# An antibody Fv against 4-carboxymethyl-4-methylbutenolide mutase

The starting design is an antibody Fv that sets loops from both variable domains against a largely helical surface of 4-carboxymethyl-4-methylbutenolide mutase from Pseudomonas reinekei. Nothing here is measured: structures and binding effects alike are computational predictions.

Target: MIRILYLLVKPESMSHEQFRKECVVHFQMSAGMPGLHKYEVRLVAGNPTDTHVPYLDVGRIDAIGECWFASEEQYQVYMESDIRKAWFEHGKYFIGQLKPFVTEELV

Starting design: VH: EVQLVQSGAEVKKPGSSVKVSCKASGGNFRRSAISWVRQAPGQGLEWMGGIIRKLRVLNYAQKFQGRVTITADESTSTAYMELSSLRSEDTAVYYCARQGLPGEDIESLVVSWGQGTLVTVSS VL: NFMLTQPHSVSESPGKTVTISCTRSSGNSGFFLAYWYQQRPGSAPTTVIYRYDERPSGVPDRFSGSIDSSSNSASLTISGLKTEDEADYYCQSYDFYLFQMVFGGGTKLTVL

The prefixes H: and L: mark the heavy and light chains, and unprefixed residues belong to the target. Numbering runs sequentially along each chain.

H:Leu55 rests against Val24, Phe27 and Gln28, while H:Leu101, H:Pro102 and H:Leu109 together cover Phe27, Ser30 and Ala31. The light chain contributes aromatic rings: L:Phe96, L:Tyr97 and L:Phe99 line the stretch from Val24 to Met29, and L:Phe31 and L:Tyr52 meet Ile83. L:Arg51 hydrogen-bonds to the Ala31 backbone, and H:Arg56 lies near the like charge of Arg20. Each trial modifies the incumbent, the best design so far.

## Trial 1: H:Asp105Asn/H:Ile106Leu/L:Tyr97Ser

L:Tyr97 lies against Val25 and hydrogen-bonds to His90, whereas the two heavy-chain residues make no lasting contact. With these substitutions, predicted binding loosens. The variant has no reliable pose. Loss of the tyrosine ring is a plausible cause, though it is not tested separately.

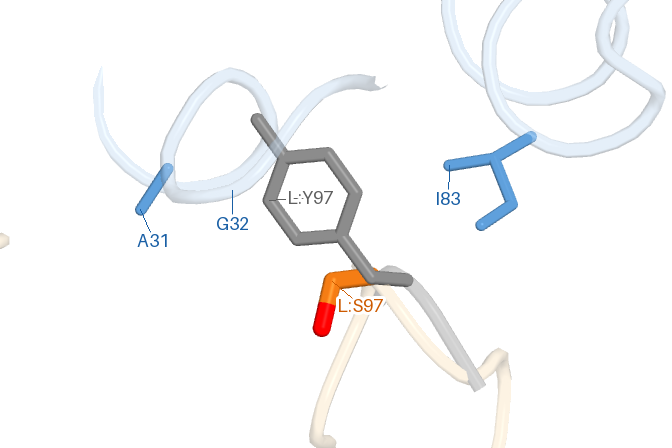
L:Tyr97Ser with Ala31, Gly32 and Ile83, the old binder laid onto the new pose, showing the old side chain in gray, the new in orange and target residues in blue. Each close-up shows one of several predicted models, with close polar atoms joined by dashes; the text follows the consensus of the predictions, so the two can differ.

## Trial 2: H:Ile106Met/L:Glu54Lys

Neither original residue engages the target steadily. Compared with the incumbent, the variant is predicted to bind about equally, and it is not kept. The methionine lies against Gly32, which the lysine grazes. L:Arg51 adds packing with Ala31 and L:Tyr94 a hydrogen bond to Gln28, but L:Phe99 leaves Val25, so gains and losses may cancel.

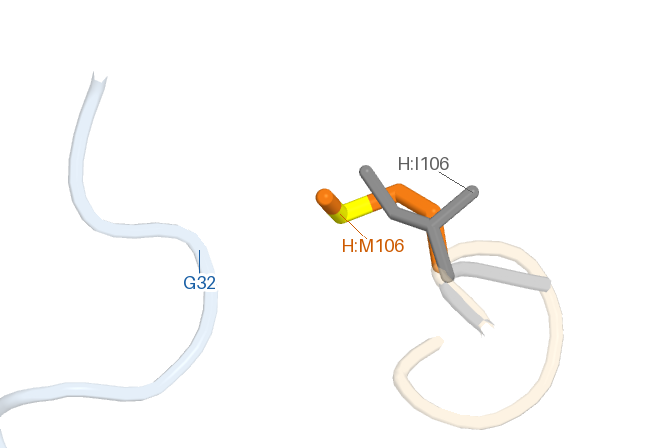
H:Ile106Met beside Gly32.

## Trial 3: H:Arg31Phe/H:Gly103Glu/L:Phe96Arg

H:Arg31 brushes Phe27, H:Gly103 brushes Lys38, and L:Phe96 covers Gln28 and Met29. Replacing them hurts predicted binding, and no dependable pose emerges. Burying a charge where a ring meets Met29 could be costly, although either heavy-chain substitution may share responsibility.

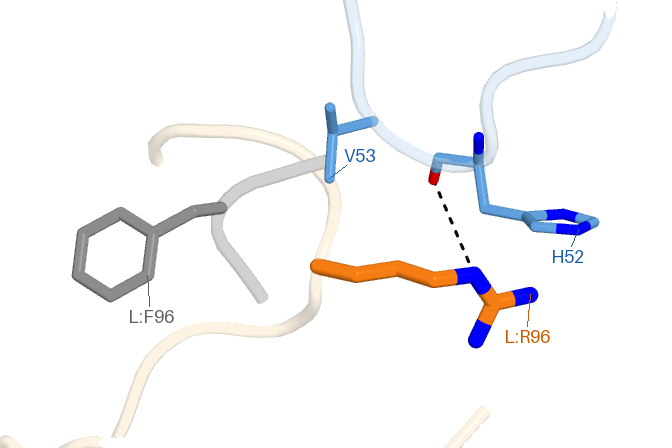
L:Phe96Arg with target His52 and Val53, the old binder laid onto the new pose.

## Trial 4: H:Leu55Phe/H:Leu109Met

H:Leu55 fits against Val24, Phe27 and Gln28, and H:Leu109 against Ala31. The pair of substitutions is computed to be unfavorable, and the variant's placement is uncertain. Both replacements remain hydrophobic, which suggests that shape matters at one or both sites.

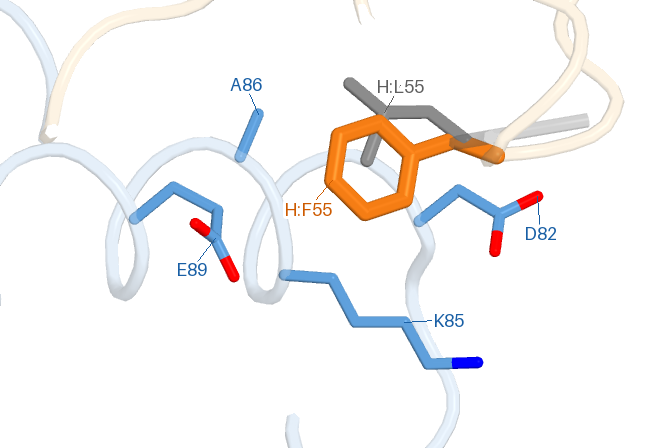
H:Leu55Phe with Asp82, Lys85, Ala86 and Glu89, the old binder laid onto the new pose.

## Trial 5: H:Ile106Met

H:Ile106, which has no stable target partner, now changes alone. The variant is predicted to bind less strongly than the incumbent, still the starting design, and lacks a trustworthy pose. By inference, L:Glu54Lys may compensate for the methionine in trial 2.

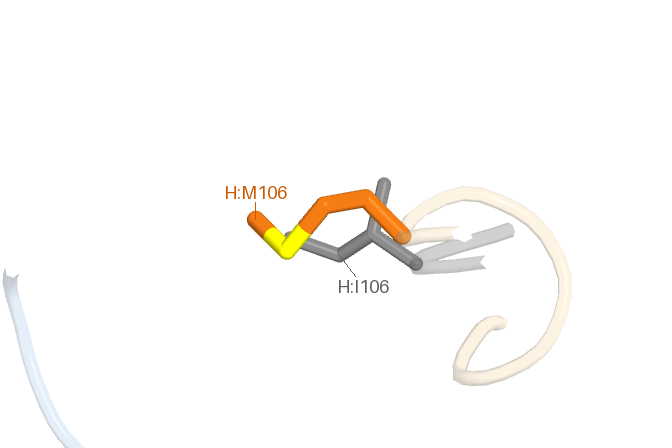
H:Ile106Met, with no target residue close enough to draw.

## Trial 6: H:Arg30Ser/L:Tyr94Asp/L:Met101Trp

None of these residues touches the target consistently. When the substitutions are introduced, modelled binding tightens, and the variant becomes the incumbent.

The new residues make no steady contact either. Elsewhere, H:Leu55 gains a backbone hydrogen bond with Arg20, H:Arg56 settles against that arginine, and L:Leu33 reaches Gly32. An indirect adjustment of the loops is plausible, but no single substitution can take the credit.

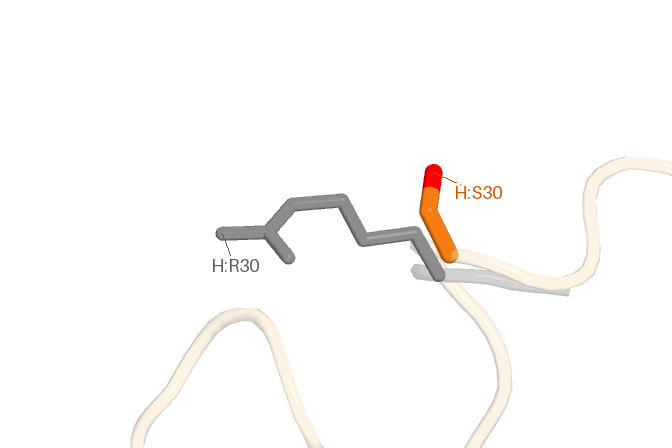
H:Arg30Ser, with no target residue within drawing range.

## Trial 7: L:Arg51Leu

In the incumbent, L:Arg51 hydrogen-bonds to the backbone of Ala31 and Met33. The leucine variant's predicted binding is judged worse. The Fv takes a different pose, with L:Leu51 against Val25. A leucine side chain cannot donate hydrogen bonds, so the arginine probably helps fix the binder's position.

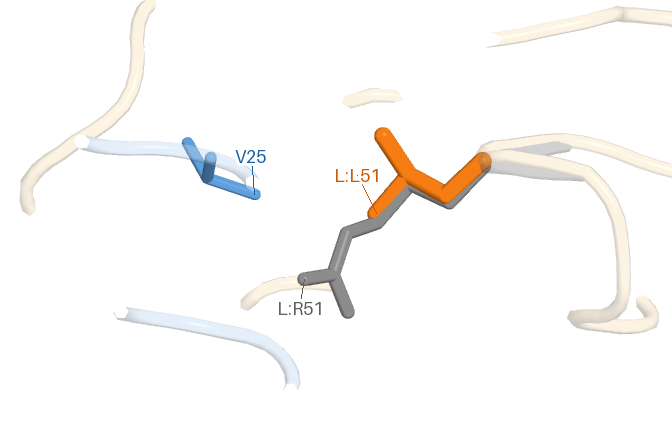
L:Arg51Leu with Val25, the old binder laid onto the new pose.

## Trial 8: H:Asn28Ser/L:Leu98Glu

H:Asn28 in CDR-H1 and L:Leu98 in CDR-L3 both lack persistent target contacts. Replacing them helps predicted binding, and both substitutions are carried forward. No new contact accounts for this. Glutamate may suit a solvent-facing position better than leucine, but its effect cannot be separated from the serine's.

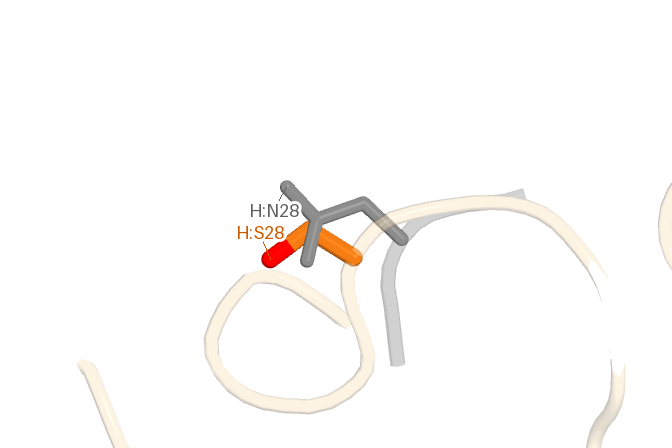
H:Asn28Ser, with no target residue near enough to show.

## Trial 9: H:Pro102Asn/L:Tyr52Phe

H:Pro102 sits on Phe27 and Ala31, and L:Tyr52 on Ile83. The combination is predicted to be unfavorable for binding.

Both replacements keep those contacts, and the asparagine adds hydrogen bonds to the backbone of Ser30 and Tyr39. Other gains include a salt bridge from H:Glu104 to Lys38. However, H:Leu55 loses its bond with Arg20, and both it and L:Phe99 leave Val24. Polar contacts must pay for displacing water, and here they may not make up for the lost packing.

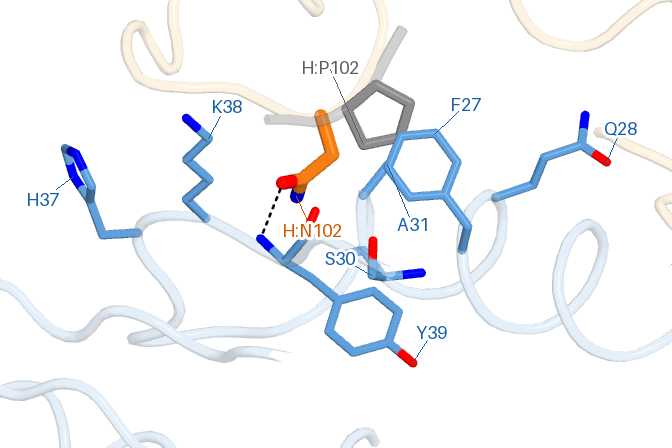
H:Pro102Asn among target residues including Phe27, Ser30, Ala31 and Tyr39.

## Trial 10: H:Ser30Arg/L:Tyr97Phe

H:Ser30, which makes no steady contact, reverts to arginine, while L:Tyr97, lying against Val25 and His90, loses its hydroxyl. The variant is expected to bind less strongly than the incumbent. Phenylalanine keeps the same partners and arginine finds none, so the contacts do not reveal which substitution is responsible.

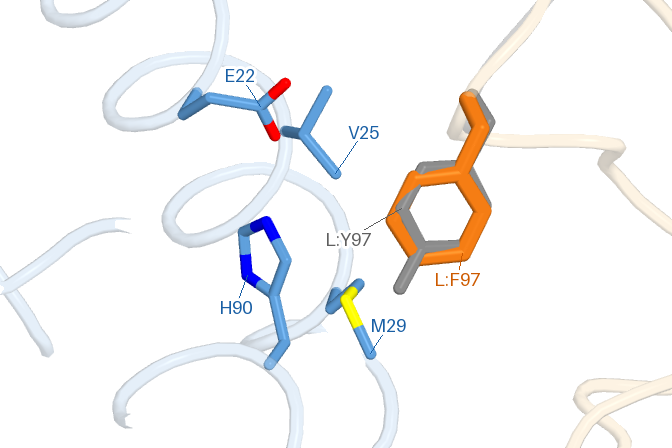
L:Tyr97Phe with Glu22, Val25, Met29 and His90.

## Trial 11: L:Asp94Asn/L:Gln100Arg

Neither of these CDR-L3 residues has a regular target partner. On substitution, predicted binding holds about steady, and the incumbent stays. The replacements also lack partners. Nearby L:Tyr97 gains hydrogen bonds with Lys21, Glu22 and His90, perhaps offset by L:Phe99 losing Val25.

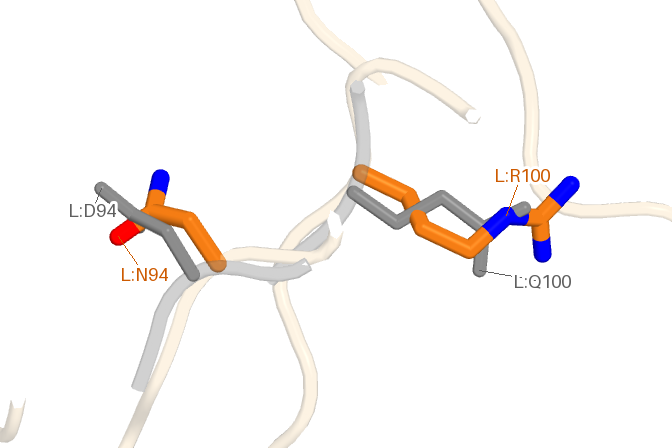
L:Asp94Asn/L:Gln100Arg, with no target residue close enough to draw.

## Trial 12: H:Leu101Met

H:Leu101 rests against Phe27. Set beside the incumbent, the methionine variant has worse computed binding. It still touches Phe27, and L:Phe31 gains Ala86, but H:Leu55 loses Gln28, H:Pro102 loses Phe27 and H:Leu109 loses Ala31. Branched leucine seems to organize the surrounding packing better than flexible methionine does.

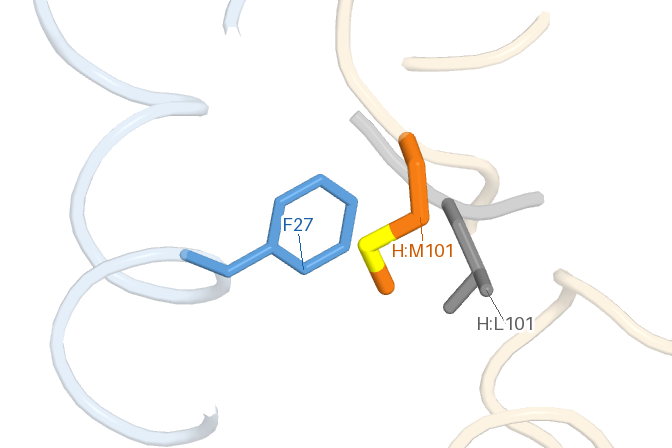
H:Leu101Met beside Phe27.

## Trial 13: H:Glu107Ser

H:Glu107 lies in CDR-H3 without a lasting target contact. Serine here helps predicted binding, and the variant becomes the incumbent. The serine has no steady contact either, so the cause is unclear. Removing a charge from a loop that also carries H:Glu104 and H:Asp105 may ease internal repulsion.

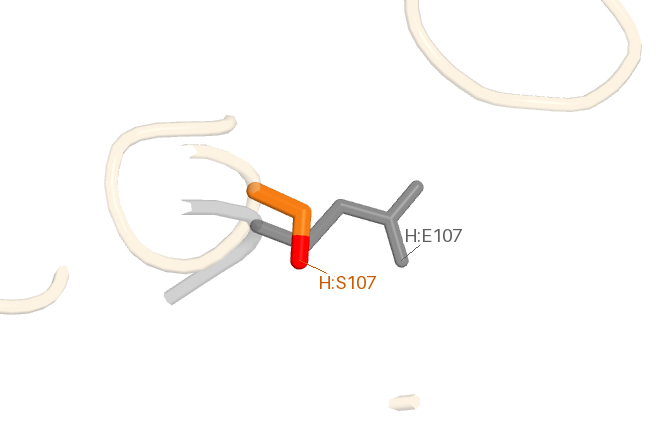
H:Glu107Ser, with no target residue within drawing range.

## Trial 14: H:Glu104Pro/H:Ile106Leu/H:Ser108Glu

H:Glu104 only grazes Lys38, and the other two residues have no consistent partner. The substitutions are predicted to be roughly neutral and are not retained. Proline lies against His37 and Lys38, while the other replacements remain unengaged. Any benefit from that packing is apparently small or offset.

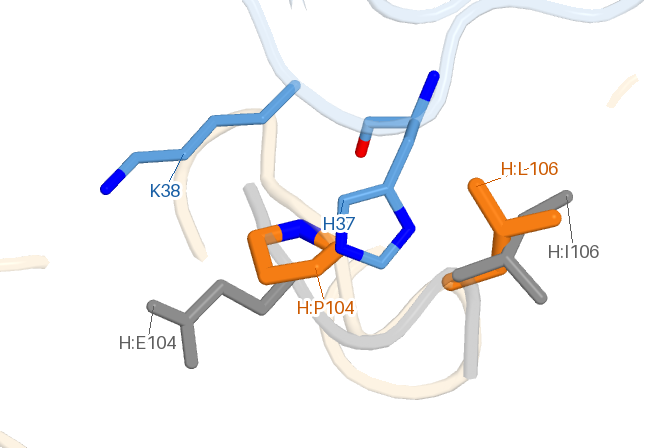
H:Glu104Pro/H:Ile106Leu with His37 and Lys38.

## The final design and what the target favors

The best design is that of trial 13, carrying H:Asn28Ser/H:Arg30Ser/H:Glu107Ser/L:Tyr94Asp/L:Leu98Glu/L:Met101Trp. Its predicted binding is far better than the starting design's, with moderate confidence in the modelled interface.

Final design: VH: EVQLVQSGAEVKKPGSSVKVSCKASGGSFSRSAISWVRQAPGQGLEWMGGIIRKLRVLNYAQKFQGRVTITADESTSTAYMELSSLRSEDTAVYYCARQGLPGEDISSLVVSWGQGTLVTVSS VL: NFMLTQPHSVSESPGKTVTISCTRSSGNSGFFLAYWYQQRPGSAPTTVIYRYDERPSGVPDRFSGSIDSSSNSASLTISGLKTEDEADYYCQSDDFYEFQWVFGGGTKLTVL

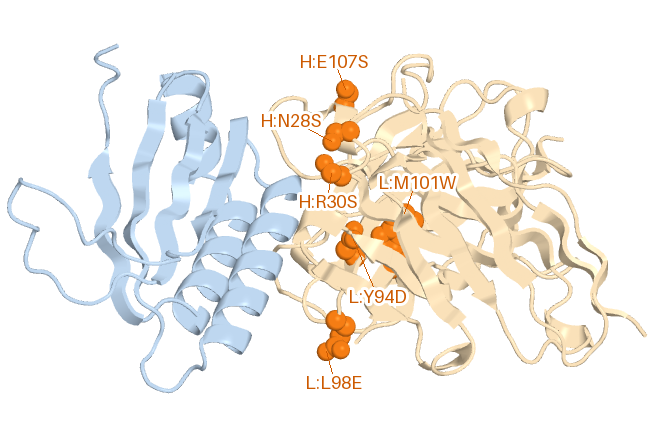
The final complex, with the target in pale blue, the binder in pale orange and side chains that differ from the start as orange spheres.

The predictions favor closely fitted nonpolar cover for the helix from Val24 to Ala31. The heavy chain supplies aliphatic side chains through H:Leu55, H:Leu101, H:Pro102 and H:Leu109. The light chain supplies rings through L:Phe96, L:Tyr97 and L:Phe99, with L:Phe31 and L:Tyr52 extending to Ile83. The backbone from Ala31 to Met33 takes hydrogen bonds from L:Arg51 and L:Tyr52. Among these positions, only H:Leu101 and L:Arg51 are tested singly, so the other preferences are less certain.

The predictions argue against removing that arginine's hydrogen bonds, reshaping the contact leucines, replacing contact rings with small or charged residues, and trading Val24 packing for polar contacts. They favor keeping the contact residues and adjusting the loop positions around them, where every retained substitution lies.